Student: The target is a DUF4488 domain-containing protein from Maribacter, possibly just one domain of it, and the binder is a 63-residue minibinder.

Target sequence: MKNLIILITTLIAFQNLHSQISIQGQIDEPILIGCHWKPKINQTCLYKSASEKDYYFFKFTNAEFARIDDTRIVGFNASKEELELLYQAALDVYEKGNTLTLKVGEYDLMLVKEKWLSFHFSKKGEIDSYFMVNEKQLKKLFGK

Starting binder: MEIEFPNASYEKQIERARRYLEMWAKIAGIKDPEKVIERKAKEYEKKLKENGDKTAVLDFSSN

Here is the predicted structure of the unmutated complex.
């Protein structure tokens, strides 16, 4: 009886380790908050880091160079409240057509609305990048 | 988080700063939000005047 229990416990632990290795690949994978995408052409996603507290990032096809699959990742520290403020600020720009600039990690983020709401990211030593959303896509991106 | 309102008049920047402070206070659940909003709005206006009506950084720290 003891040897069978030890064997079963060892097999469960080994399977949990194997699952932990596979889940470690997925545990290290970011937690999706939301995405807006056109299949095989254009993606804009927001993720929460699984390994760093209060860390988020956008992963998006840079609209400046969309034809060459220029995928950008912009990471930043933010509290849940700061992320919500970013969403509400973006929604306000979309609705009122104003412009604002924020600091998002090492980037300057400019929010500007013409037909669509643009998120423009600039950082010294990098080519600028941007994506565009309508209101429905903005809500989906922030998991609303 | 730090916000600026470029390409806006002095009066528009003041109006937007107060509106965003109200928005932030609601999100953050600030106790006695009017007092905190007023203090931060005055700090922002002072910075904006010091910058000759260009822009100023609106700060949403909890201090």
């Amino acid at each position: 009886m003891k040897n069978l229990i030890i064997l079963i416990t060892t097999l469960i632990a080994f399977q949990n380790l194997h699952s932990q290795i596979s889940i470690q690949g997925q545990i290290d994978e970011p937690i999706l908050i939301g995405c807006h995408w056109k299949p095989k052409i254009n993606q804009t996603c927001l993720y929460k880091s699984a390994s760093e507290k209060d860390y988020y990032f956008f992963k998006f096809t840079n609209a400046e160079f969309a034809r060459i699959d220029d995928t950008r990742i912009v990471g930043f520290n933010a509290s849940k409240e700061e992320l919500e403020l970013l969403y509400q600020a973006a929604l306000d720009v979309y609705e009122k057509g104003n412009t604002l600039t924020l600091k998002v990690g090492e980037y300057d983020l400019m929010l500007v609305k013409e037909k669509w709401l643009s998120f423009h990211f600039s950082k010294k030593g990098e080519i600028d990048s941007y994506f565009m959303v309508n209101e429905k896509q903005l809500k989906k991106l922030f998991g609303k | 988080m730090e916000i600026e309102f470029p390409n806006a008049s002095y009066e528009k920047q003041i109006e937007r700063a107060r509106r965003y402070l109200e928005m932030w206070a609601k999100i953050a659940g600030i106790k006695d939000p009017e007092k905190v909003i007023e203090r931060k709005a005055k700090e922002y206006e002072k910075k904006l005047k010091e910058n000759g009506d260009k822009t100023a950084v609106l700060d949403f720290s909890s201090n």

What does the site look like?

Tutor: It combines a helical stretch of the target, from Glu81 to Lys96, with a loop at Asn98 and a strand from Thr99 to Lys103. Leu85, Leu86, Ala89, Leu100 and Leu102 provide nonpolar surface, while Glu81, Glu82, Glu84 and Asp92 are acidic. The binder meets it mainly with its N-terminal strand and first helix. All structures here are models, and any gain, loss or retention of binding is calculated, not measured. Each mutant is compared with the reference, the best design so far.

Student: What does p.Glu2Leu do to the starting binder?

Tutor: Computed binding goes down. Binder position 2 keeps its backbone hydrogen bond to the target's Lys103, and leucine adds packing against that lysine, but binder Pro6 loses contact with target Thr99. Giving up a negative charge beside a lysine may also cost more than the packing returns.

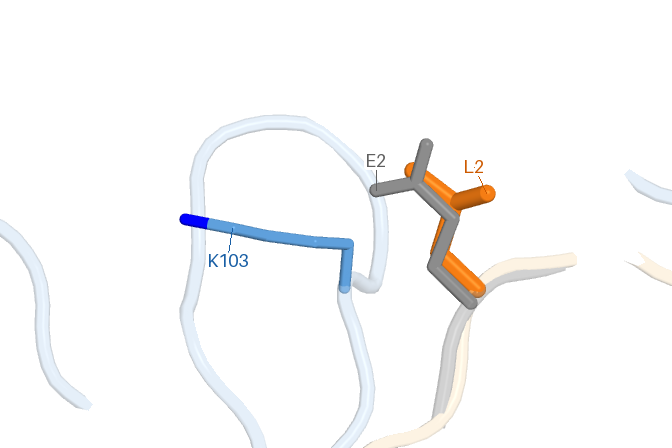
The p.Glu2Leu site beside target Lys103, with the old side chain gray, the new one orange and target residues blue. The close-ups each come from a single predicted structure, whose polar contacts are dashed; the text goes by what most predictions agree on, which may be fewer bonds.

Student: How does p.Met1Lys + p.Phe5Met + p.Pro6Gln fare?

Tutor: The calculation strongly disfavors it and finds no reliable bound arrangement. In the reference, binder Met1 lies against target Glu82, Leu85, Leu86 and Leu102, Phe5 against Leu100, and Pro6 against Thr99 and Leu100. Disturbing so much nonpolar contact probably hurts, though no single mutation can be blamed.

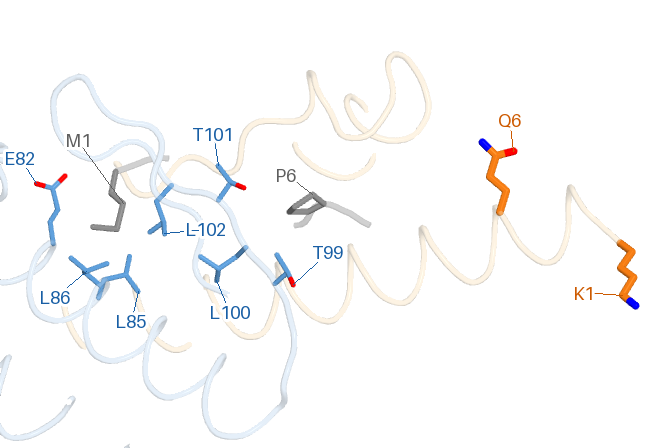
The mutations p.Met1Lys and p.Pro6Gln, overlaid on the reference pose near target Leu85, Leu86, Leu100 and Leu102.

Student: And p.Phe5Asp + p.Arg16His + p.Ile27Lys?

Tutor: Computed binding drops sharply, and the binder's placement becomes uncertain. Charges replace Phe5, which covers target Leu100, and Ile27, which rests on target Glu81, Glu84, Leu85 and Gln88. Arg16, which touches target Asn98, is replaced too. Lysine might seem suited to the glutamates, but charged groups are generally poor partners for leucines.

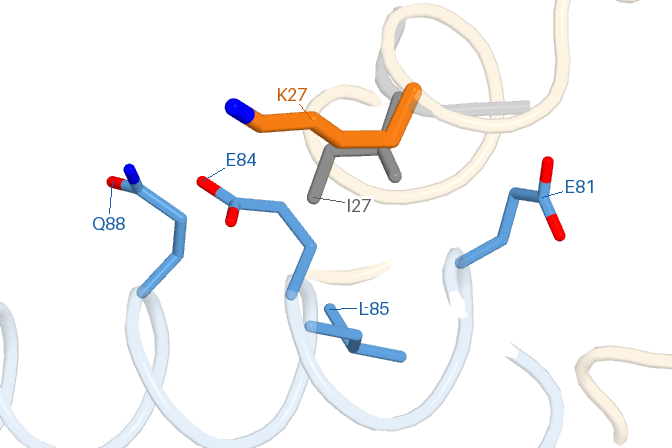
The mutation p.Ile27Lys, overlaid on the reference pose among target Glu81, Glu84, Leu85 and Gln88.

Student: What about p.Glu4Gln?

Tutor: Computed binding holds about level, so the reference stays. Either residue makes a backbone hydrogen bond with the target's Thr101, a strand pairing that needs no particular side chain.

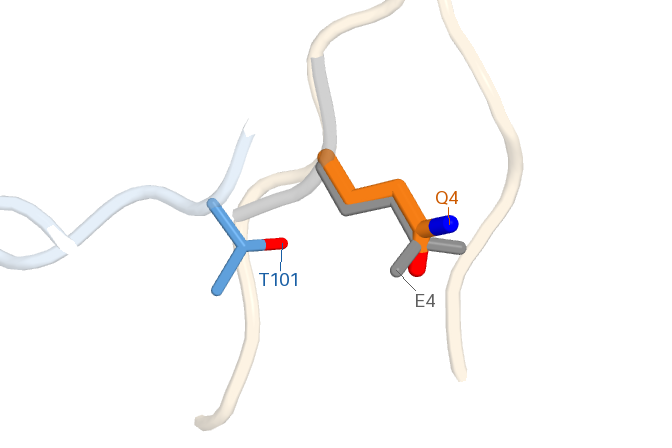
The p.Glu4Gln site beside target Thr101.

Student: What happens with p.Met1Glu + p.Glu2Asp + p.Ala28Pro?

Tutor: It is heavily disfavored by the calculation, with no dependable model of the complex. Glutamate would put a charge where Met1 meets the target's leucines and acidic Glu82. Aspartate is a poor strand former for pairing with target Lys103, and proline could distort the binder's helix where Ala28 grazes target Glu81. Any of these could contribute.

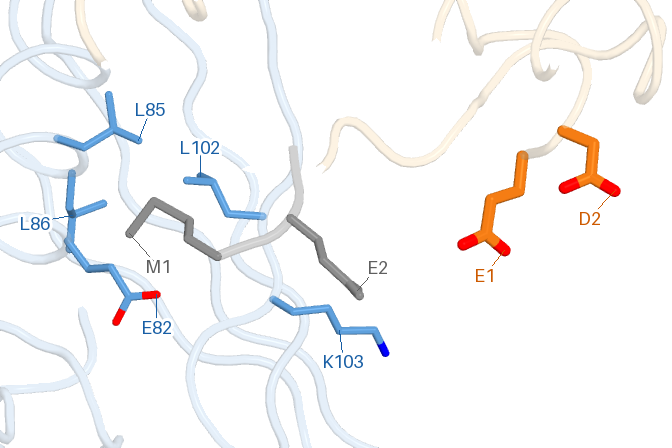
The mutations p.Met1Glu and p.Glu2Asp, overlaid on the reference pose near target Glu82, Leu85, Leu86, Leu102 and Lys103.

Student: How about p.Met1Leu + p.Arg16Thr + p.Ile27Tyr?

Tutor: Computed binding falls a long way. Leu1 touches only target Glu82, losing methionine's leucine contacts and its backbone hydrogen bond. Thr16 has no lasting contact where arginine reached Asn98. Tyr27 packs and hydrogen-bonds with target Gln88 but leaves Glu81, Glu84 and Leu85. The new bond evidently cannot offset the combined losses.

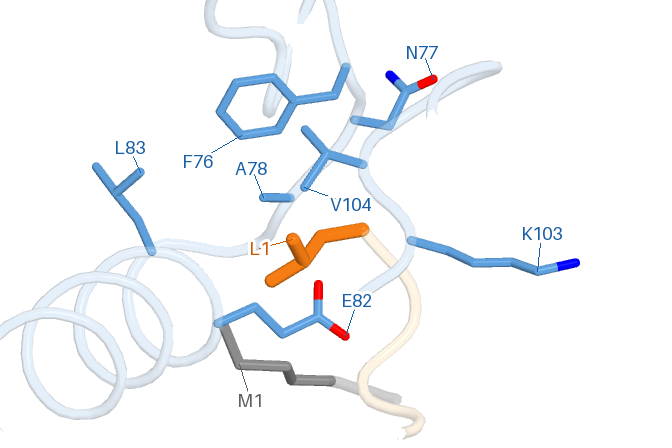
The p.Met1Leu site, with the old binder overlaid on the new pose, near target Phe76, Glu82, Leu83 and Lys103.

Student: Does p.Ser62Glu matter?

Tutor: The calculation shows no real preference. Neither residue in this binder loop makes lasting contact with the target.

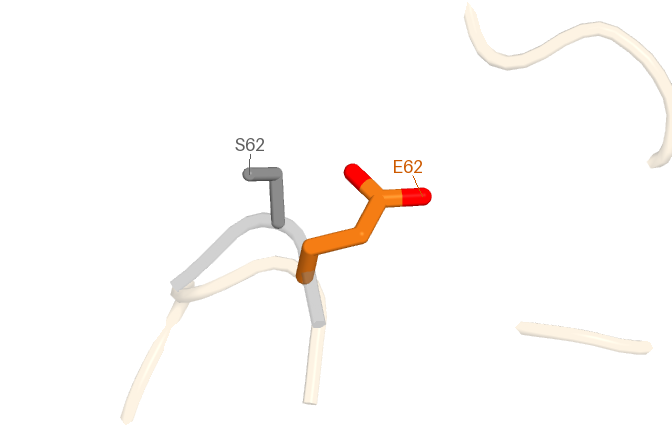
The p.Ser62Glu site, with no target residue close enough to draw.

Student: What does p.Arg19Trp give?

Tutor: Computed binding is about the same, and the mutation is not kept. Binder Arg19's salt bridge to target Asp92 gives way to tryptophan packing. Meanwhile binder Arg16 takes up a salt bridge with Asp92 and hydrogen-bonds to target Asn98 and the Thr99 backbone, which may compensate.

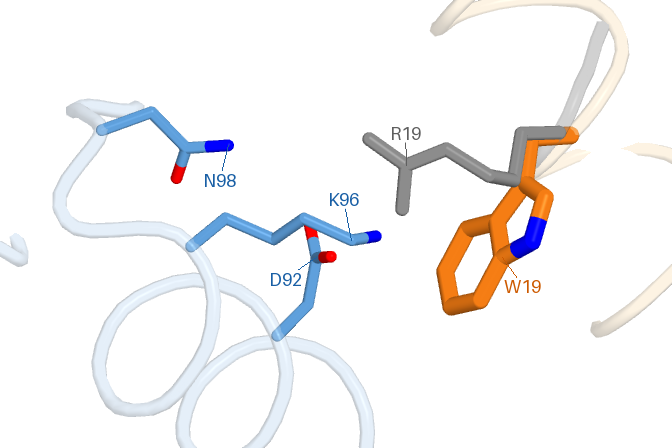
The p.Arg19Trp site with target Asp92, Lys96 and Asn98.

Student: And p.Ala28Asn?

Tutor: Computed binding goes up, and this mutant becomes the reference. Alanine only grazes the target's Glu81, whereas asparagine packs against it. A somewhat longer polar side chain seems to suit this charged end of the site.

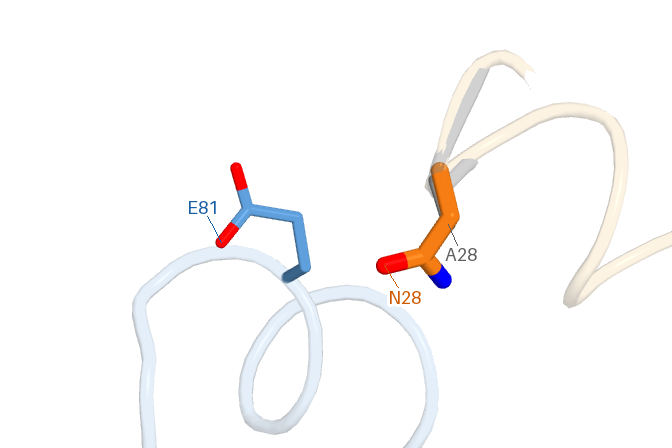
The p.Ala28Asn site beside target Glu81.

Student: What comes of adding p.Glu4Gln + p.Lys12Glu + p.Asp59Thr?

Tutor: The calculation favors it, so all three join Asn28 in the reference. Gln4 keeps the backbone bond to target Thr101, Glu12 just brushes target Asn98, and Thr59 has no lasting target contact. Binder Arg16 gains hydrogen bonds to Asn98 and the Thr99 backbone. Perhaps Glu12, one helical turn away, helps position it, but no mutant isolates that effect, and p.Glu4Gln alone was neutral earlier.

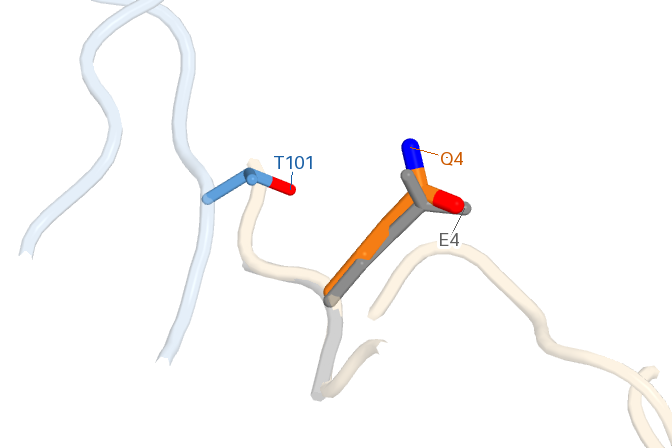
The p.Glu4Gln site in this mutant, beside target Thr101.

Student: What about p.Glu22Lys?

Tutor: Computed binding barely moves, and the reference stands. Binder position 22 makes no lasting target contact with either charge. Met1 picks up contact with target Glu82, without evident benefit.

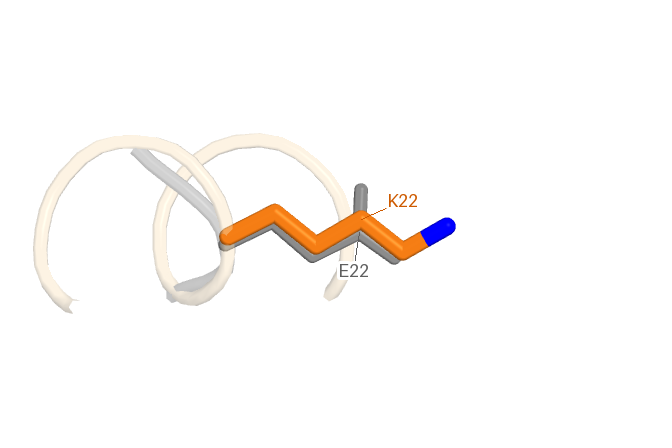
The p.Glu22Lys site, with no target residue near enough to show.

Student: How does p.Ile3Val + p.Pro6Met + p.Ile27Leu do?

Tutor: It is strongly disfavored by the calculation. Yet Val3 still touches target Leu100 and Leu102, and Leu27 still touches Glu81, Glu84 and Leu85. Met6 keeps proline's contacts with target Thr99, Leu100 and Thr101, adding a backbone bond to Thr99. Elsewhere, binder Arg16 trades its hydrogen bonds for a salt bridge with Asp92, and Met23 loses contact with that aspartate. The contacts hardly explain so large a drop; a looser fit or the loss of proline's rigidity might.

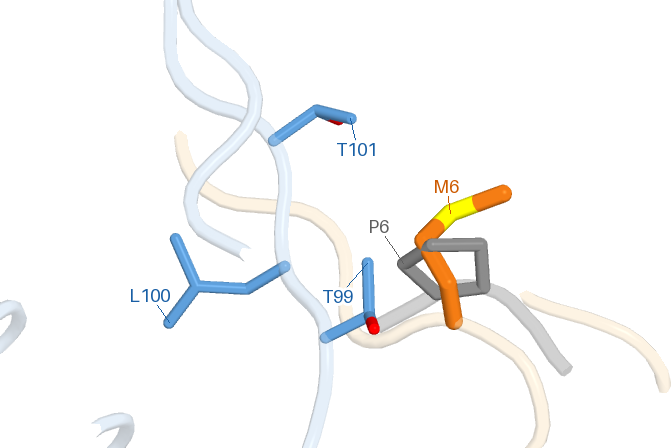
The p.Pro6Met site along target Thr99, Leu100 and Thr101.

Student: And p.Tyr44Phe?

Tutor: Computed binding stays essentially where it is, so Tyr44 remains. This position in the binder's second helix has no lasting target contact either way, although Met1 gains packing against target Glu82 and Leu102.

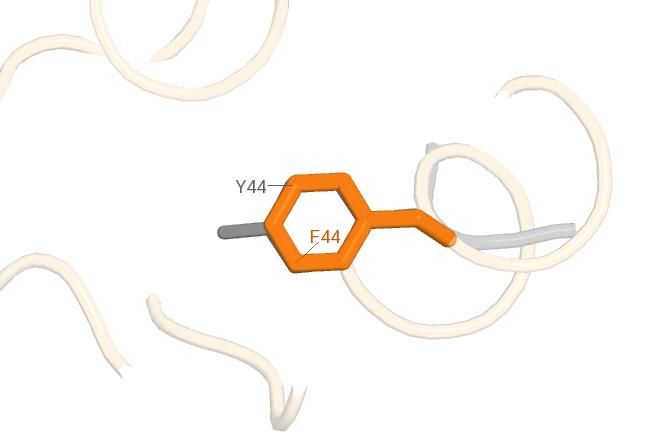
The p.Tyr44Phe site, with no target residue within drawing range.

Student: What is the effect of p.Ile27Met?

Tutor: Computed binding goes down. Methionine keeps target Glu84 and Leu85 and reaches Gln88, but loses Glu81, while binder Met23 loses contact with target Asp92. Isoleucine's compact, branched shape probably fits this stretch of helix better than a flexible chain. That agrees with the other replacements here, though those came with additional mutations.

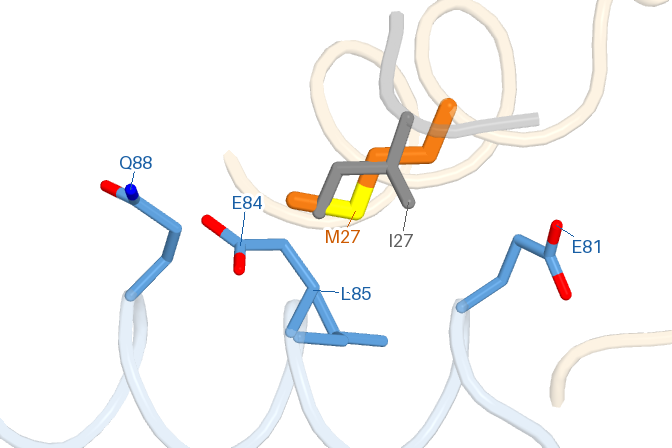
The p.Ile27Met site among target Glu81, Glu84, Leu85 and Gln88.

Student: What about p.Arg19Gln + p.Glu22Lys + p.Lys49Arg?

Tutor: The calculation neither favors nor disfavors it, and the reference is unchanged. Gln19 replaces the salt bridge with hydrogen bonds to target Asp92 and Lys96, while positions 22 and 49 stay off the interface. Binder Met1 and Glu2 gain some packing, and Met23 loses target Gln88. As with tryptophan, position 19 seems able to manage without its charge.

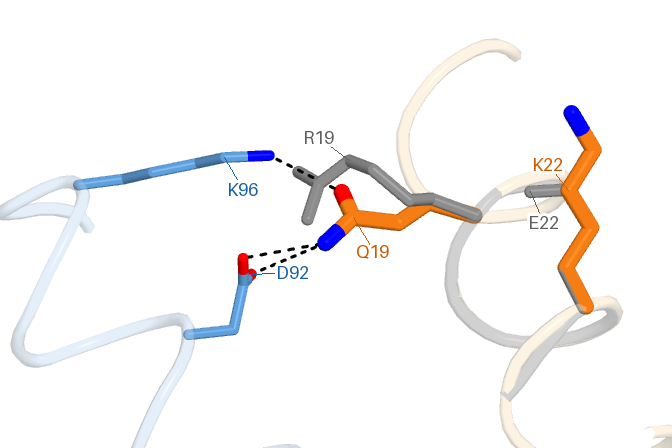
The mutations p.Arg19Gln and p.Glu22Lys, with target Asp92 and Lys96.

Student: How does p.Phe5Tyr + p.Arg16Asn + p.Trp24Tyr turn out?

Tutor: Computed binding falls steeply, and no convincing bound pose emerges. Tyrosines bring hydroxyl groups to where Phe5 covers target Leu100 and Trp24 covers Leu85. Asparagine is probably too short to reproduce Arg16's bonds to target Asn98 and Thr99. Their separate effects are unknown.

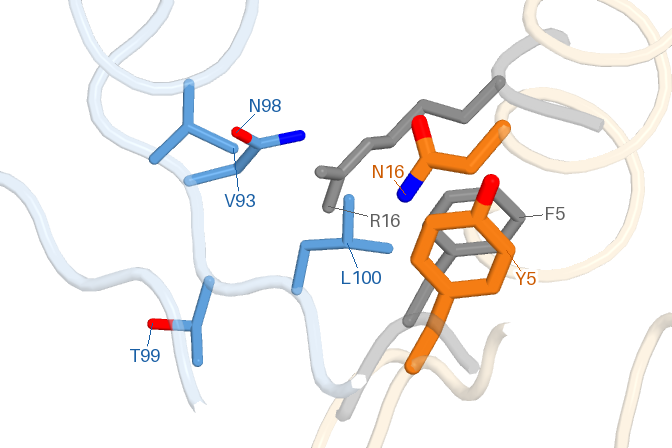
The mutations p.Arg16Asn and p.Phe5Tyr near target Val93, Asn98, Thr99 and Leu100.

Student: And p.Gln4Thr?

Tutor: Computed binding is roughly unchanged, and Gln4 stays. The backbone bond to target Thr101 persists, as with glutamate and glutamine, though binder Pro6 no longer packs against that threonine.

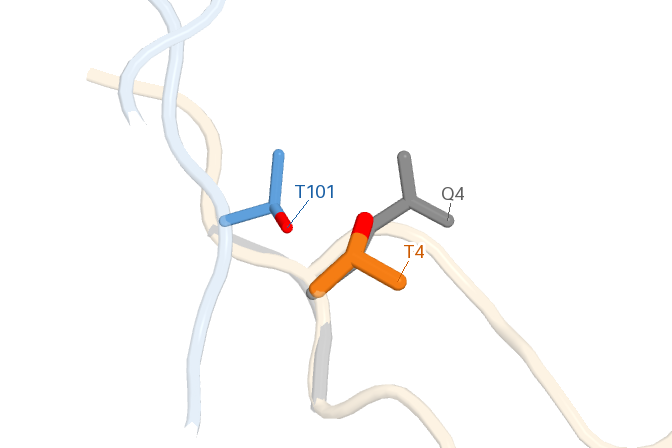
The p.Gln4Thr site beside target Thr101.

Student: What does p.Gln4Glu + p.Asn28Lys + p.Ala56Leu do?

Tutor: It comes out about even in the calculation and is not adopted. Glu4 keeps the backbone bond to target Thr101, and Leu56 has no lasting target contact. Lys28 packs against target Glu81 and adds a salt bridge, while binder residues 1 to 3 gain packing. Additional contacts need not raise computed binding, perhaps because exposed salt bridges compete with water.

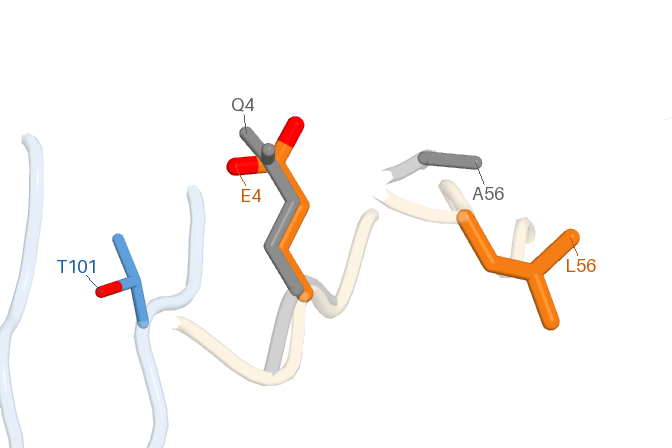
The mutations p.Gln4Glu and p.Ala56Leu, with target Thr101.

Student: Which design is best overall?

Tutor: The one carrying p.Glu4Gln + p.Lys12Glu + p.Ala28Asn + p.Asp59Thr. Its computed binding is far above that of the starting binder, and its interface is predicted with confidence.

Final binder: MEIQFPNASYEEQIERARRYLEMWAKINGIKDPEKVIERKAKEYEKKLKENGDKTAVLTFSSN

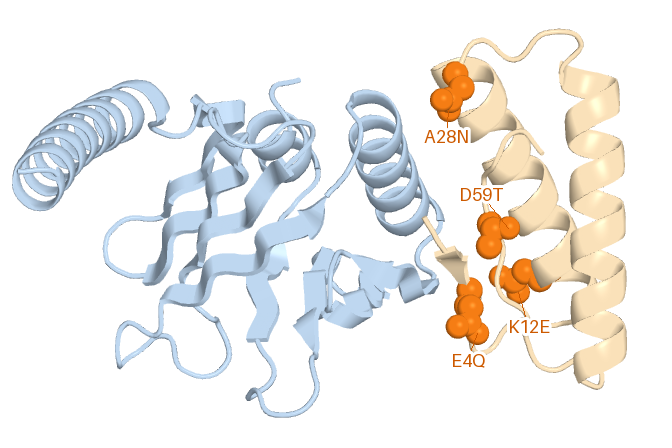
The whole final complex, with the target pale blue, the binder pale orange and side chains that differ from the start as orange spheres.

Student: So what does this target want from a binder?

Tutor: The predictions favor a short strand whose backbone, at binder positions 2 and 4, pairs with target Lys103 and Thr101. Position 4 accepts several polar side chains, while position 2 does better with glutamate than leucine. They also favor nonpolar cover for the target's leucines: Met1 on Leu85 and Leu86, Ile3 on Leu100 and Leu102, Phe5 and Pro6 on Leu100, and Trp24, Ile27 and Phe60 on Leu85.

Around that core, the favored design has Arg16 reaching target Asn98 and Thr99, Tyr20 packing on Ala89 and Leu100 and hydrogen-bonding to Asp92, and Met23 against Gln88 and Asp92. Position 28 does better with asparagine than alanine beside target Glu81, and position 19 tolerates varied partners for Asp92.

The calculations argue against replacing Ile27, and against combinations that put charge into the nonpolar contacts, shorten Arg16 or remove Pro6, although those warnings rest on mutations made together. Even chemically mild substitutions in the core deserve caution, while single changes away from the interface leave computed binding much the same.